User: The target is a DUF3168 domain-containing protein.

Target sequence: MAYELPFLDLQIAIIKKLKSDPALMAKAKGVFDAVQKNQAFPYITVGEPFSMPFDTKHSTGEELNLTIHVWSQYNGKREAYELLSMCQSQLMHRGYDVTGFKIESIVRKGTQVFDDVDASTKHGVLNMKYTITNK

Starting minibinder sequence: SEELARRIREIARSEDSVPYAIIRISQAIERELRNAGLEGKRRVVRVLERLVEEFKRDPSIPRSIIGALEWYVEMLKEVIAEQ

All structures and outcomes here are computed predictions, and none has been confirmed by experiment.

Should the candidate with Ile23→Thr in the binder be considered a downgrade from the starting design?

Advisor: No, it is predicted to be essentially a lateral move. Ile23, in the binder's second helix, rests against the target's Trp71, while the smaller, more polar threonine only grazes that ring. Loosening this one contact appears to cost little. The starting design remains the parent, the best design so far on which each candidate is built.

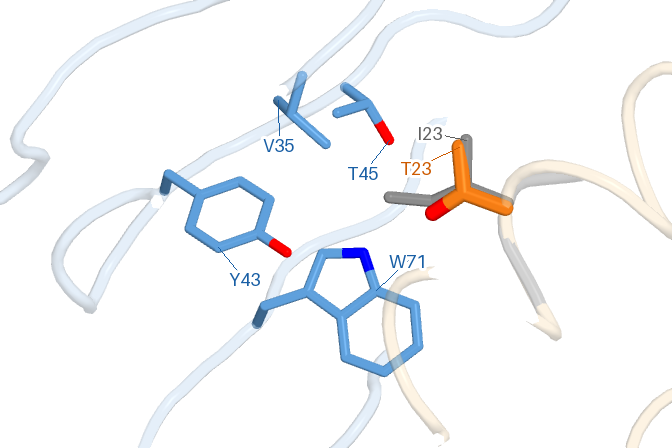
Ile23→Thr, with the old side chain in gray, the new one in orange, and target residues Val35, Tyr43, Thr45 and Trp71 in blue. Dashes in these pictures mark polar contacts in a single prediction; some don't hold up in repeat predictions, and the text doesn't count them.

User: Would ordering Gly67→Asn give me a better binder than I have now?

Advisor: Yes, a better binder is predicted. Gly67, in helix 4, has no side chain and hardly reaches the target's Phe114. Asparagine lies against that ring and hydrogen-bonds to the target's Asp116, so its amide plausibly suits a spot that is both aromatic and polar. Elsewhere, binder Ser17 and Ile23 gain contacts with target Lys37 and Tyr43, respectively. This candidate becomes the parent.

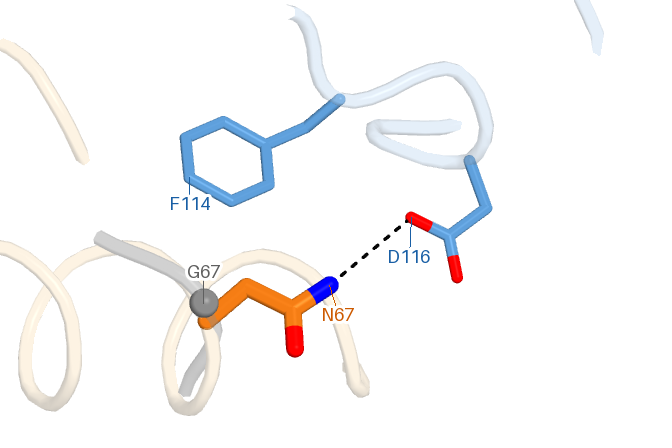
Gly67→Asn, shown with target residues Phe114 and Asp116.

User: For Glu30→Asn, indicate the direction of any change in binding to the target.

Advisor: Downward: predicted binding deteriorates sharply. Glu30, in helix 2, fits against the target's Gly47 and hydrogen-bonds to the backbone of its Glu48. The shorter, neutral asparagine keeps the bond but loses the fit against Gly47. Binder Pro19 also parts from target Thr121, and binder Ile23 from target Tyr43 and Trp71, suggesting that the helix sits less snugly. The parent keeps Glu30.

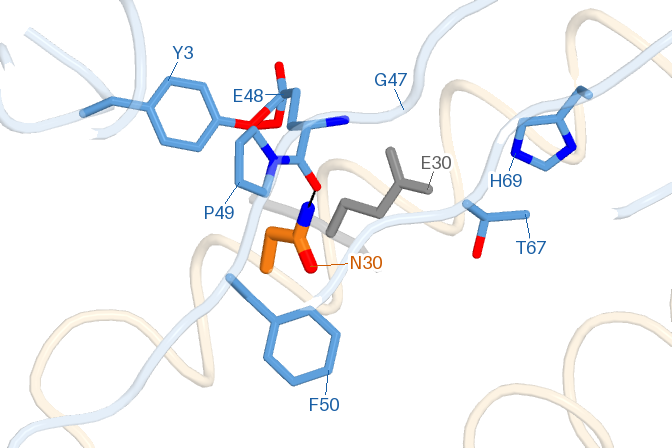
Glu30→Asn among target residues including Gly47, Glu48, Pro49 and Phe50.

User: Will Glu15→Met let the binder engage the target more strongly?

Advisor: No, about as strongly, according to the prediction. Glu15, in a binder loop, forms a salt bridge with the target's Lys37, whereas uncharged methionine finds no lasting partner. Binder Ser17, Pro19 and Met75 also lose their respective contacts with target Lys37, Thr121 and Asn127. The bridge seems dispensable, perhaps because the binder's Asp16 can pair with the same lysine. The parent is unchanged.

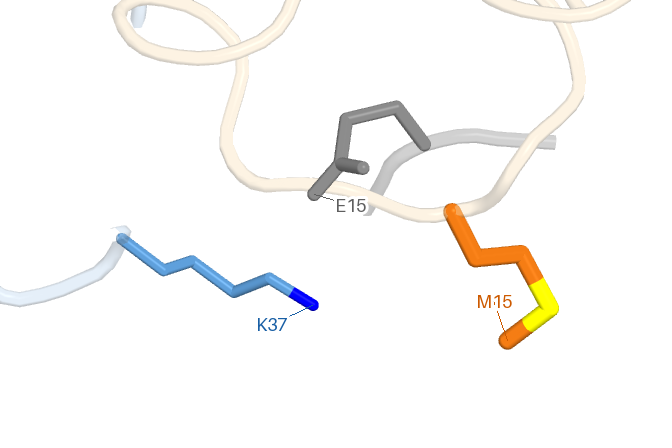
Glu15→Met, shown with the target's Lys37.

User: Does the Leu76→Lys candidate show enhanced affinity over the parent?

Advisor: No, its predicted affinity is greatly diminished. Leu76, in helix 4, presses against the target's Phe50. Lysine still reaches the ring, but the neighboring binder Met75 loses its own contact with it. The likely problem is a charge placed in a hydrophobic cluster, where it is hard to solvate. New contacts from binder Val79 to target Asn65 and from binder Gln83 to target Glu63 do not compensate, and Leu76 stays.

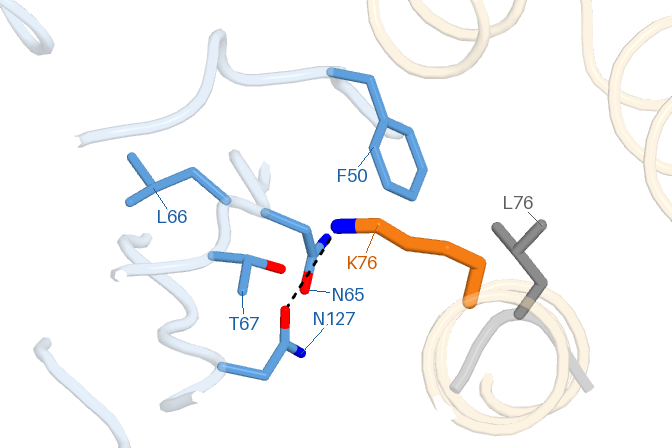
Leu76→Lys with target residues Phe50, Asn65, Leu66, Thr67 and Asn127.

User: Should Glu30→His be considered a downgrade from the parent?

Advisor: Yes, a large predicted downgrade. Histidine preserves the hydrogen bond to the backbone of target Glu48 and lies against the target's Glu48, Phe50 and Leu66, but gives up its Gly47. Touching more residues does not help here, possibly because a rigid, mostly neutral ring is a poor substitute for a flexible carboxylate side chain. The substitution is dropped.

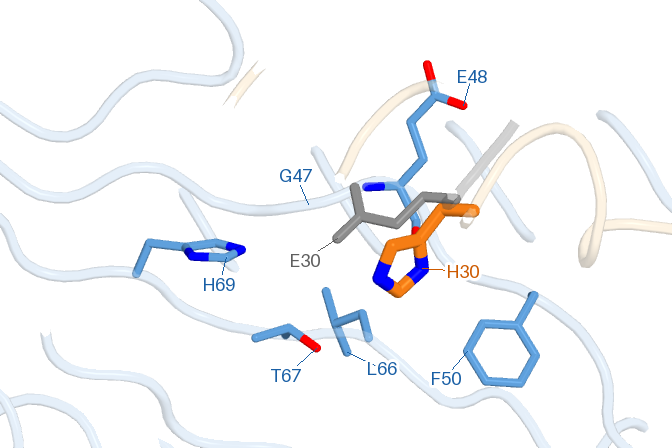
Glu30→His among target residues including Gly47, Glu48, Phe50 and Leu66.

User: Would I get a better binder by ordering Leu38→Lys?

Advisor: No, an equivalent binder is expected. Leu38, in helix 3, only brushes the target's Pro53, and lysine only brushes its Asp55. The opposite charges form no salt bridge, which suggests that this position is too peripheral to matter much. The parent keeps its leucine.

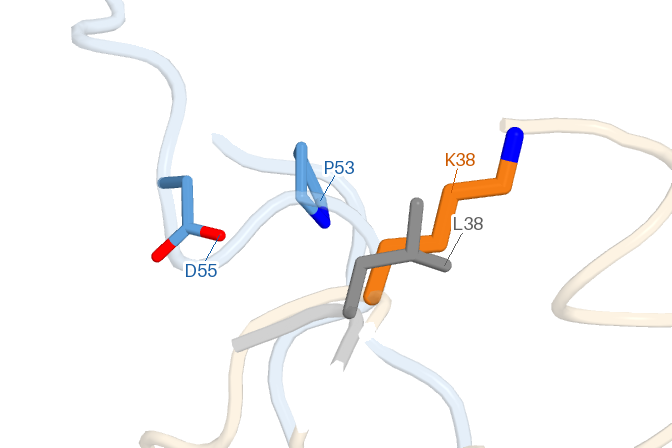
Leu38→Lys with target residues Pro53 and Asp55.

User: In which direction does binding change, if at all, with Asp16→Leu?

Advisor: No directional change is predicted. Asp16, in the binder loop, makes a salt bridge with the target's Lys37, which leucine scarcely touches. Binder Glu15 and Ser17 lose hold of that lysine too, and binder Ile23 leaves target Tyr43. Even both bridges together thus seem to add little, as is common for charges exposed to water. The parent stands.

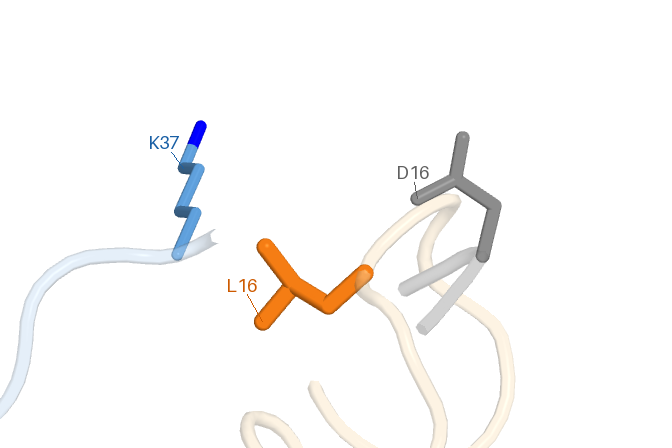
Asp16→Leu, shown with the target's Lys37.

User: Will Ser64→Phe make the binder engage the target more strongly?

Advisor: No, it is modelled to engage about as strongly. Ser64, in helix 4, touches the target's Val117 and hydrogen-bonds to its backbone. Phenylalanine instead spreads across target Phe114, Asp115, Asp116 and Thr121. Binder Glu30 gains packing against target Glu48, while binder Pro19 and Ile23 lose target Thr121 and Tyr43. The added surface may merely offset the lost hydrogen bond and contacts. Phenylalanine is not carried forward.

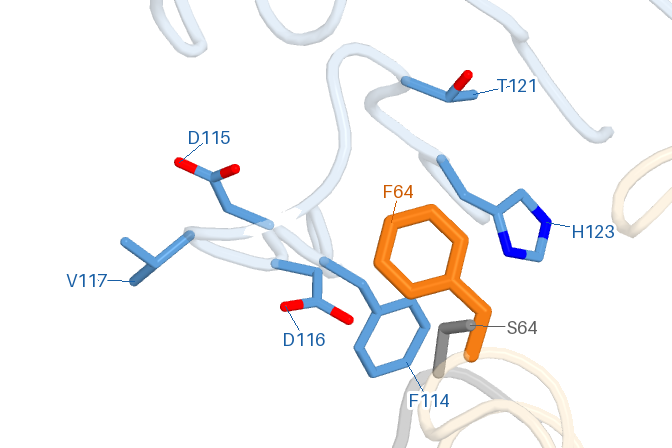
Ser64→Phe with target residues Phe114, Asp115, Asp116, Val117, Thr121 and His123.

User: Does Gln83→His enhance affinity over the parent?

Advisor: No, computed affinity is comparable. Gln83, the binder's last residue, makes only glancing contact with the target's Met52. Histidine settles against target Pro53, while binder Pro19 loses target Thr121. Chain ends are often mobile, so a new contact there may be worth little. The parent retains Gln83.

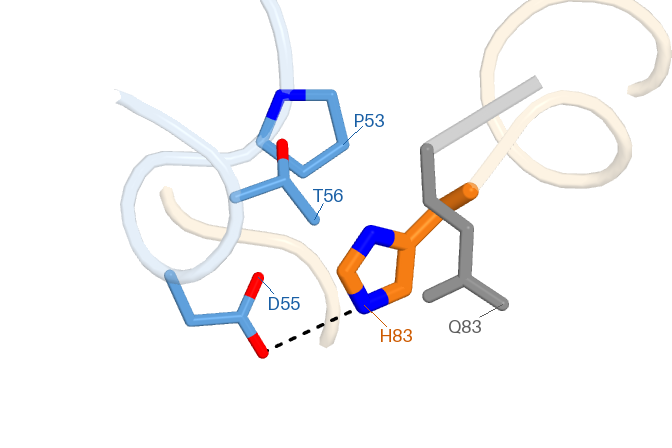
Gln83→His with target residues Pro53, Asp55 and Thr56.

User: I would like to know whether Glu82→Asp counts as a downgrade from the parent.

Advisor: No, the prediction is essentially a lateral move. Glu82, at the end of helix 4, forms salt bridges with the target's Lys109 and Lys129. Aspartate has the same charge but a shorter reach and holds only Lys109, so the bridge to Lys129 looks expendable. The parent stays as it is.

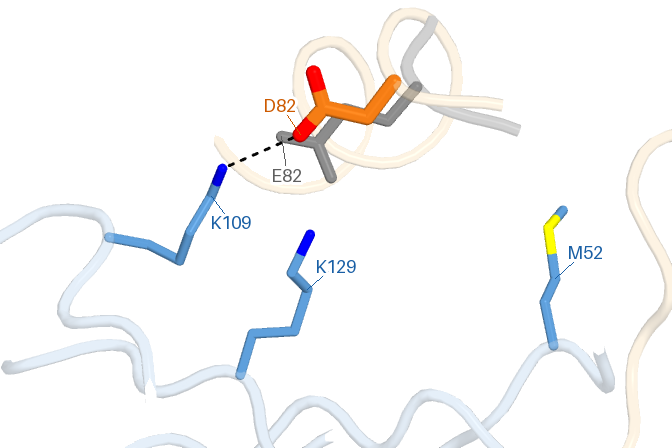
Glu82→Asp with target residues Met52, Lys109 and Lys129.

User: Would ordering Glu30→Met give me a better binder than the parent?

Advisor: No, a worse binder is predicted. Methionine lies along the target's Glu48 and Phe50, but loses both the backbone hydrogen bond and the contact with target Gly47. Elsewhere, binder Tyr72 gains a hydrogen bond to target His69, and binder Glu82 comes close to the like charge of target Glu63. Similar length with hydrophobic packing apparently cannot replace glutamate, which is retained.

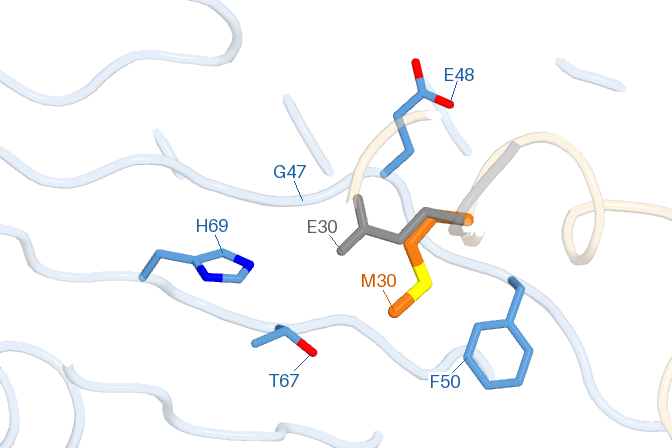
Glu30→Met with target residues Gly47, Glu48, Phe50, Thr67 and His69.

User: For Asp16→Asn, which way does binding move, if it moves?

Advisor: Predicted binding moves in neither direction. Asparagine keeps the shape of this loop residue but removes its charge, reducing the salt bridge with target Lys37 to a faint touch. As with leucine, the result suggests that the charge here is optional. The parent is unchanged.

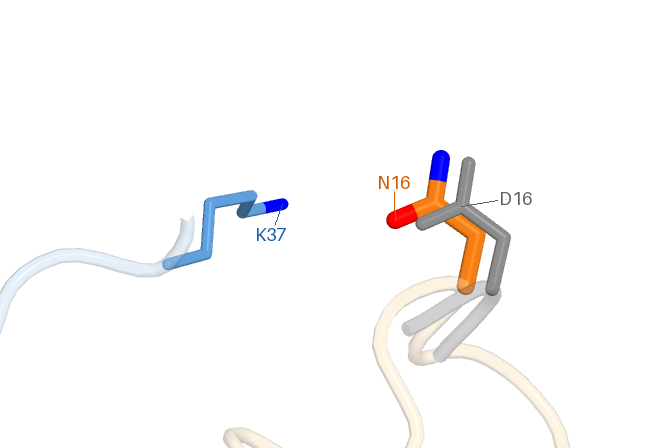
Asp16→Asn, shown with the target's Lys37.

User: Will Glu30→Thr let the binder hold the target more strongly?

Advisor: No, less strongly in the prediction. Short, branched threonine touches the target's Glu48 but neither bonds to its backbone nor packs against target Gly47. Binder Ile22 gains target His123, while binder Pro19 and Ile23 lose target Thr121 and Tyr43. Asparagine, histidine, methionine and threonine all give up both the negative charge and the Gly47 contact, so either loss could be responsible. Glu30 stays.

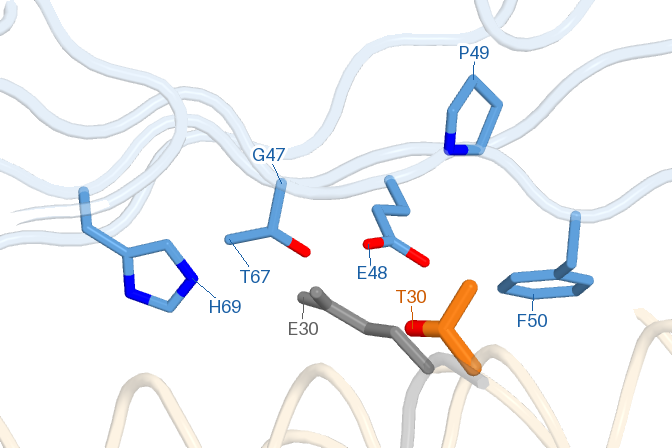
Glu30→Thr among target residues including Gly47, Glu48, Pro49 and Phe50.

User: Does the Ser64→Gln candidate show enhanced affinity over the parent?

Advisor: Yes, predicted affinity is enhanced. Glutamine trades serine's contacts with target Val117 for packing against the target's Asp116 and Ala119 and a hydrogen bond to the backbone of its Thr121. The shifts at binder Pro19, Ile23 and Glu30 match those seen with phenylalanine, and binder Asp16 loses its bridge to target Lys37. Glutamine's advantage may be that it adds packing while still bonding to the backbone, which phenylalanine's ring cannot do. This candidate, carrying Asn67 and Gln64, becomes the parent.

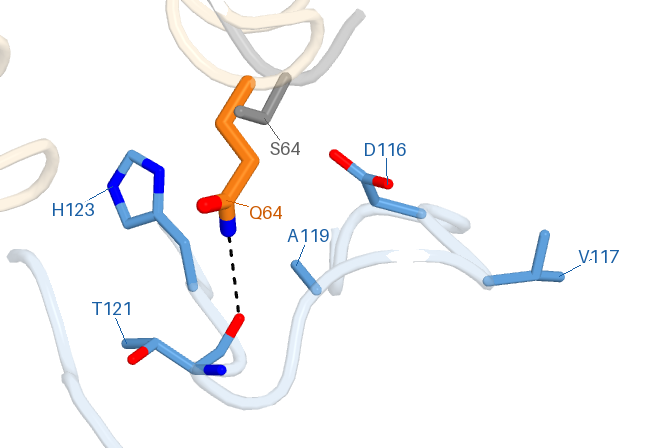
Ser64→Gln with target residues Asp116, Val117, Ala119, Thr121 and His123.

User: Is Leu33→Phe a downgrade from this parent?

Advisor: No, it is computed to be a sideways step. Leucine and phenylalanine both meet the target's Phe50 from helix 2. Nearby contacts rearrange: binder Glu30 and Arg34 gain that ring, and binder Lys41 shifts from it to target Pro53. Glu30 also loses packing against target Glu48, and Arg34 its backbone hydrogen bond with target Ser51. The larger side chain seems to be accommodated without net benefit, so Leu33 remains.

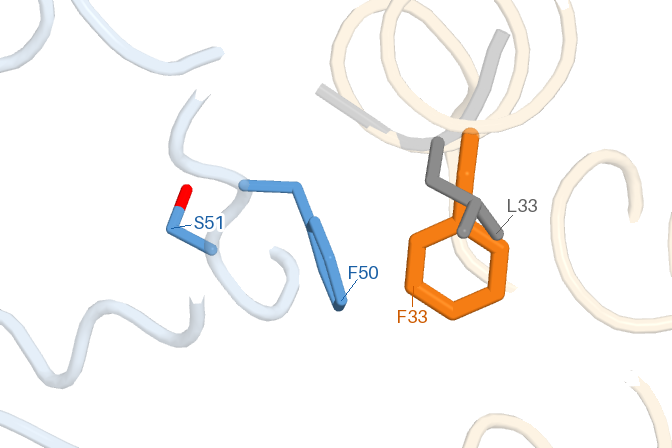
Leu33→Phe with target residues Phe50 and Ser51.

User: Would ordering Pro19→Asp get me a better binder?

Advisor: No, the prediction is an equivalent binder. Pro19, early in helix 2, sits against the target's Phe41 and Trp71. Aspartate keeps both contacts and adds a hydrogen bond to target Tyr43. Binder Tyr20, Ile23 and Lys41 pick up target Gln36, Tyr43 and Pro53, respectively, while binder Ser17 loses target Lys37. The contacts alone do not explain why these gains bring no benefit. Proline is kept.

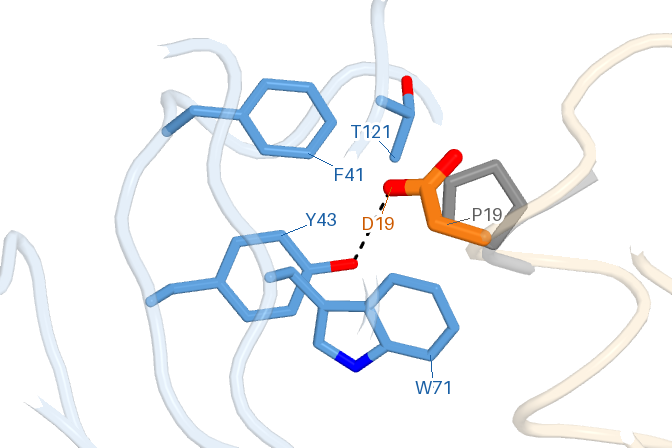
Pro19→Asp with target residues Phe41, Tyr43, Trp71 and Thr121.

User: For Arg31→Gln, indicate the direction of any change in binding.

Advisor: No shift either way is predicted. Arg31, in helix 2, lies against the target's Glu48 and forms a salt bridge with it. Glutamine keeps the packing and offers a hydrogen bond instead, which appears to serve about as well. Meanwhile, the binder's Trp71 exchanges contact with target Thr67 for target Gln112. The parent keeps Arg31.

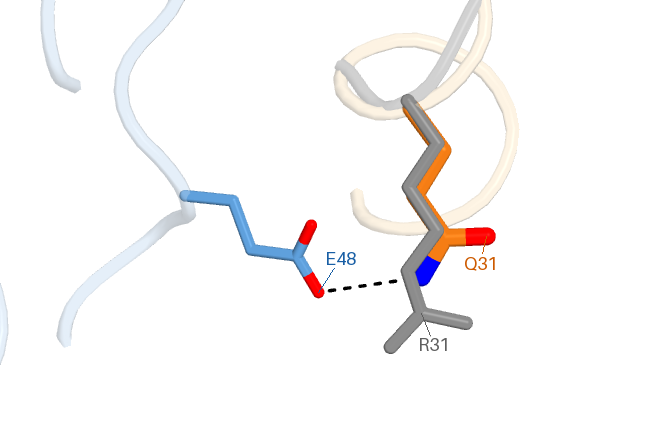
Arg31→Gln, shown with the target's Glu48.

User: Which design is best overall, and what does this target want from a binder?

Advisor: The best design combines Gly67→Asn and Ser64→Gln. It is predicted to bind far better than the starting design, with a confidently modelled interface.

Final sequence: SEELARRIREIARSEDSVPYAIIRISQAIERELRNAGLEGKRRVVRVLERLVEEFKRDPSIPRQIINALEWYVEMLKEVIAEQ

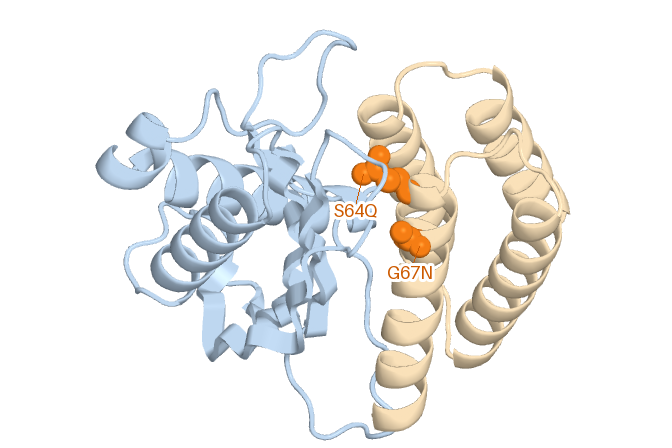
The whole final complex, with the target in pale blue, the binder in pale orange, and the changed side chains, Gln64 and Asn67, as orange spheres.

The predictions favor amide side chains where helix 4 meets the target's stretch from Phe114 to Thr121. Binder Gln64 combines packing with a backbone hydrogen bond, whereas aromatic bulk there brings no gain. Binder Asn67 rests on target Phe114; its hydrogen bond to target Asp116 is absent from the final model, so the packing may be the more durable contribution.

They also favor glutamate at binder position 30, against target Gly47 and the backbone of Glu48, and hydrophobic side chains around target Phe50, supplied by binder Leu33, Met75 and Leu76. Phenylalanine is tolerated at position 33. The substitutions to avoid are lysine at 76 and asparagine, histidine, methionine or threonine at 30.

The binder's Trp71 covers target Thr67, Phe114, Val125 and Asn127, and its Arg34 and Lys41 bond to the backbone of target Ser51, though no candidate tests these positions. Binder Pro19, Ile22 and Ile23 surround the target's Trp71, with some latitude at 19 and 23. The substitutions at binder positions 15, 16, 31, 38, 82 and 83 leave predicted binding about the same, suggesting that the salt bridges they remove and the edge contacts they alter matter less than Glu30, an uncharged patch around target Phe50 and well-placed amides on helix 4.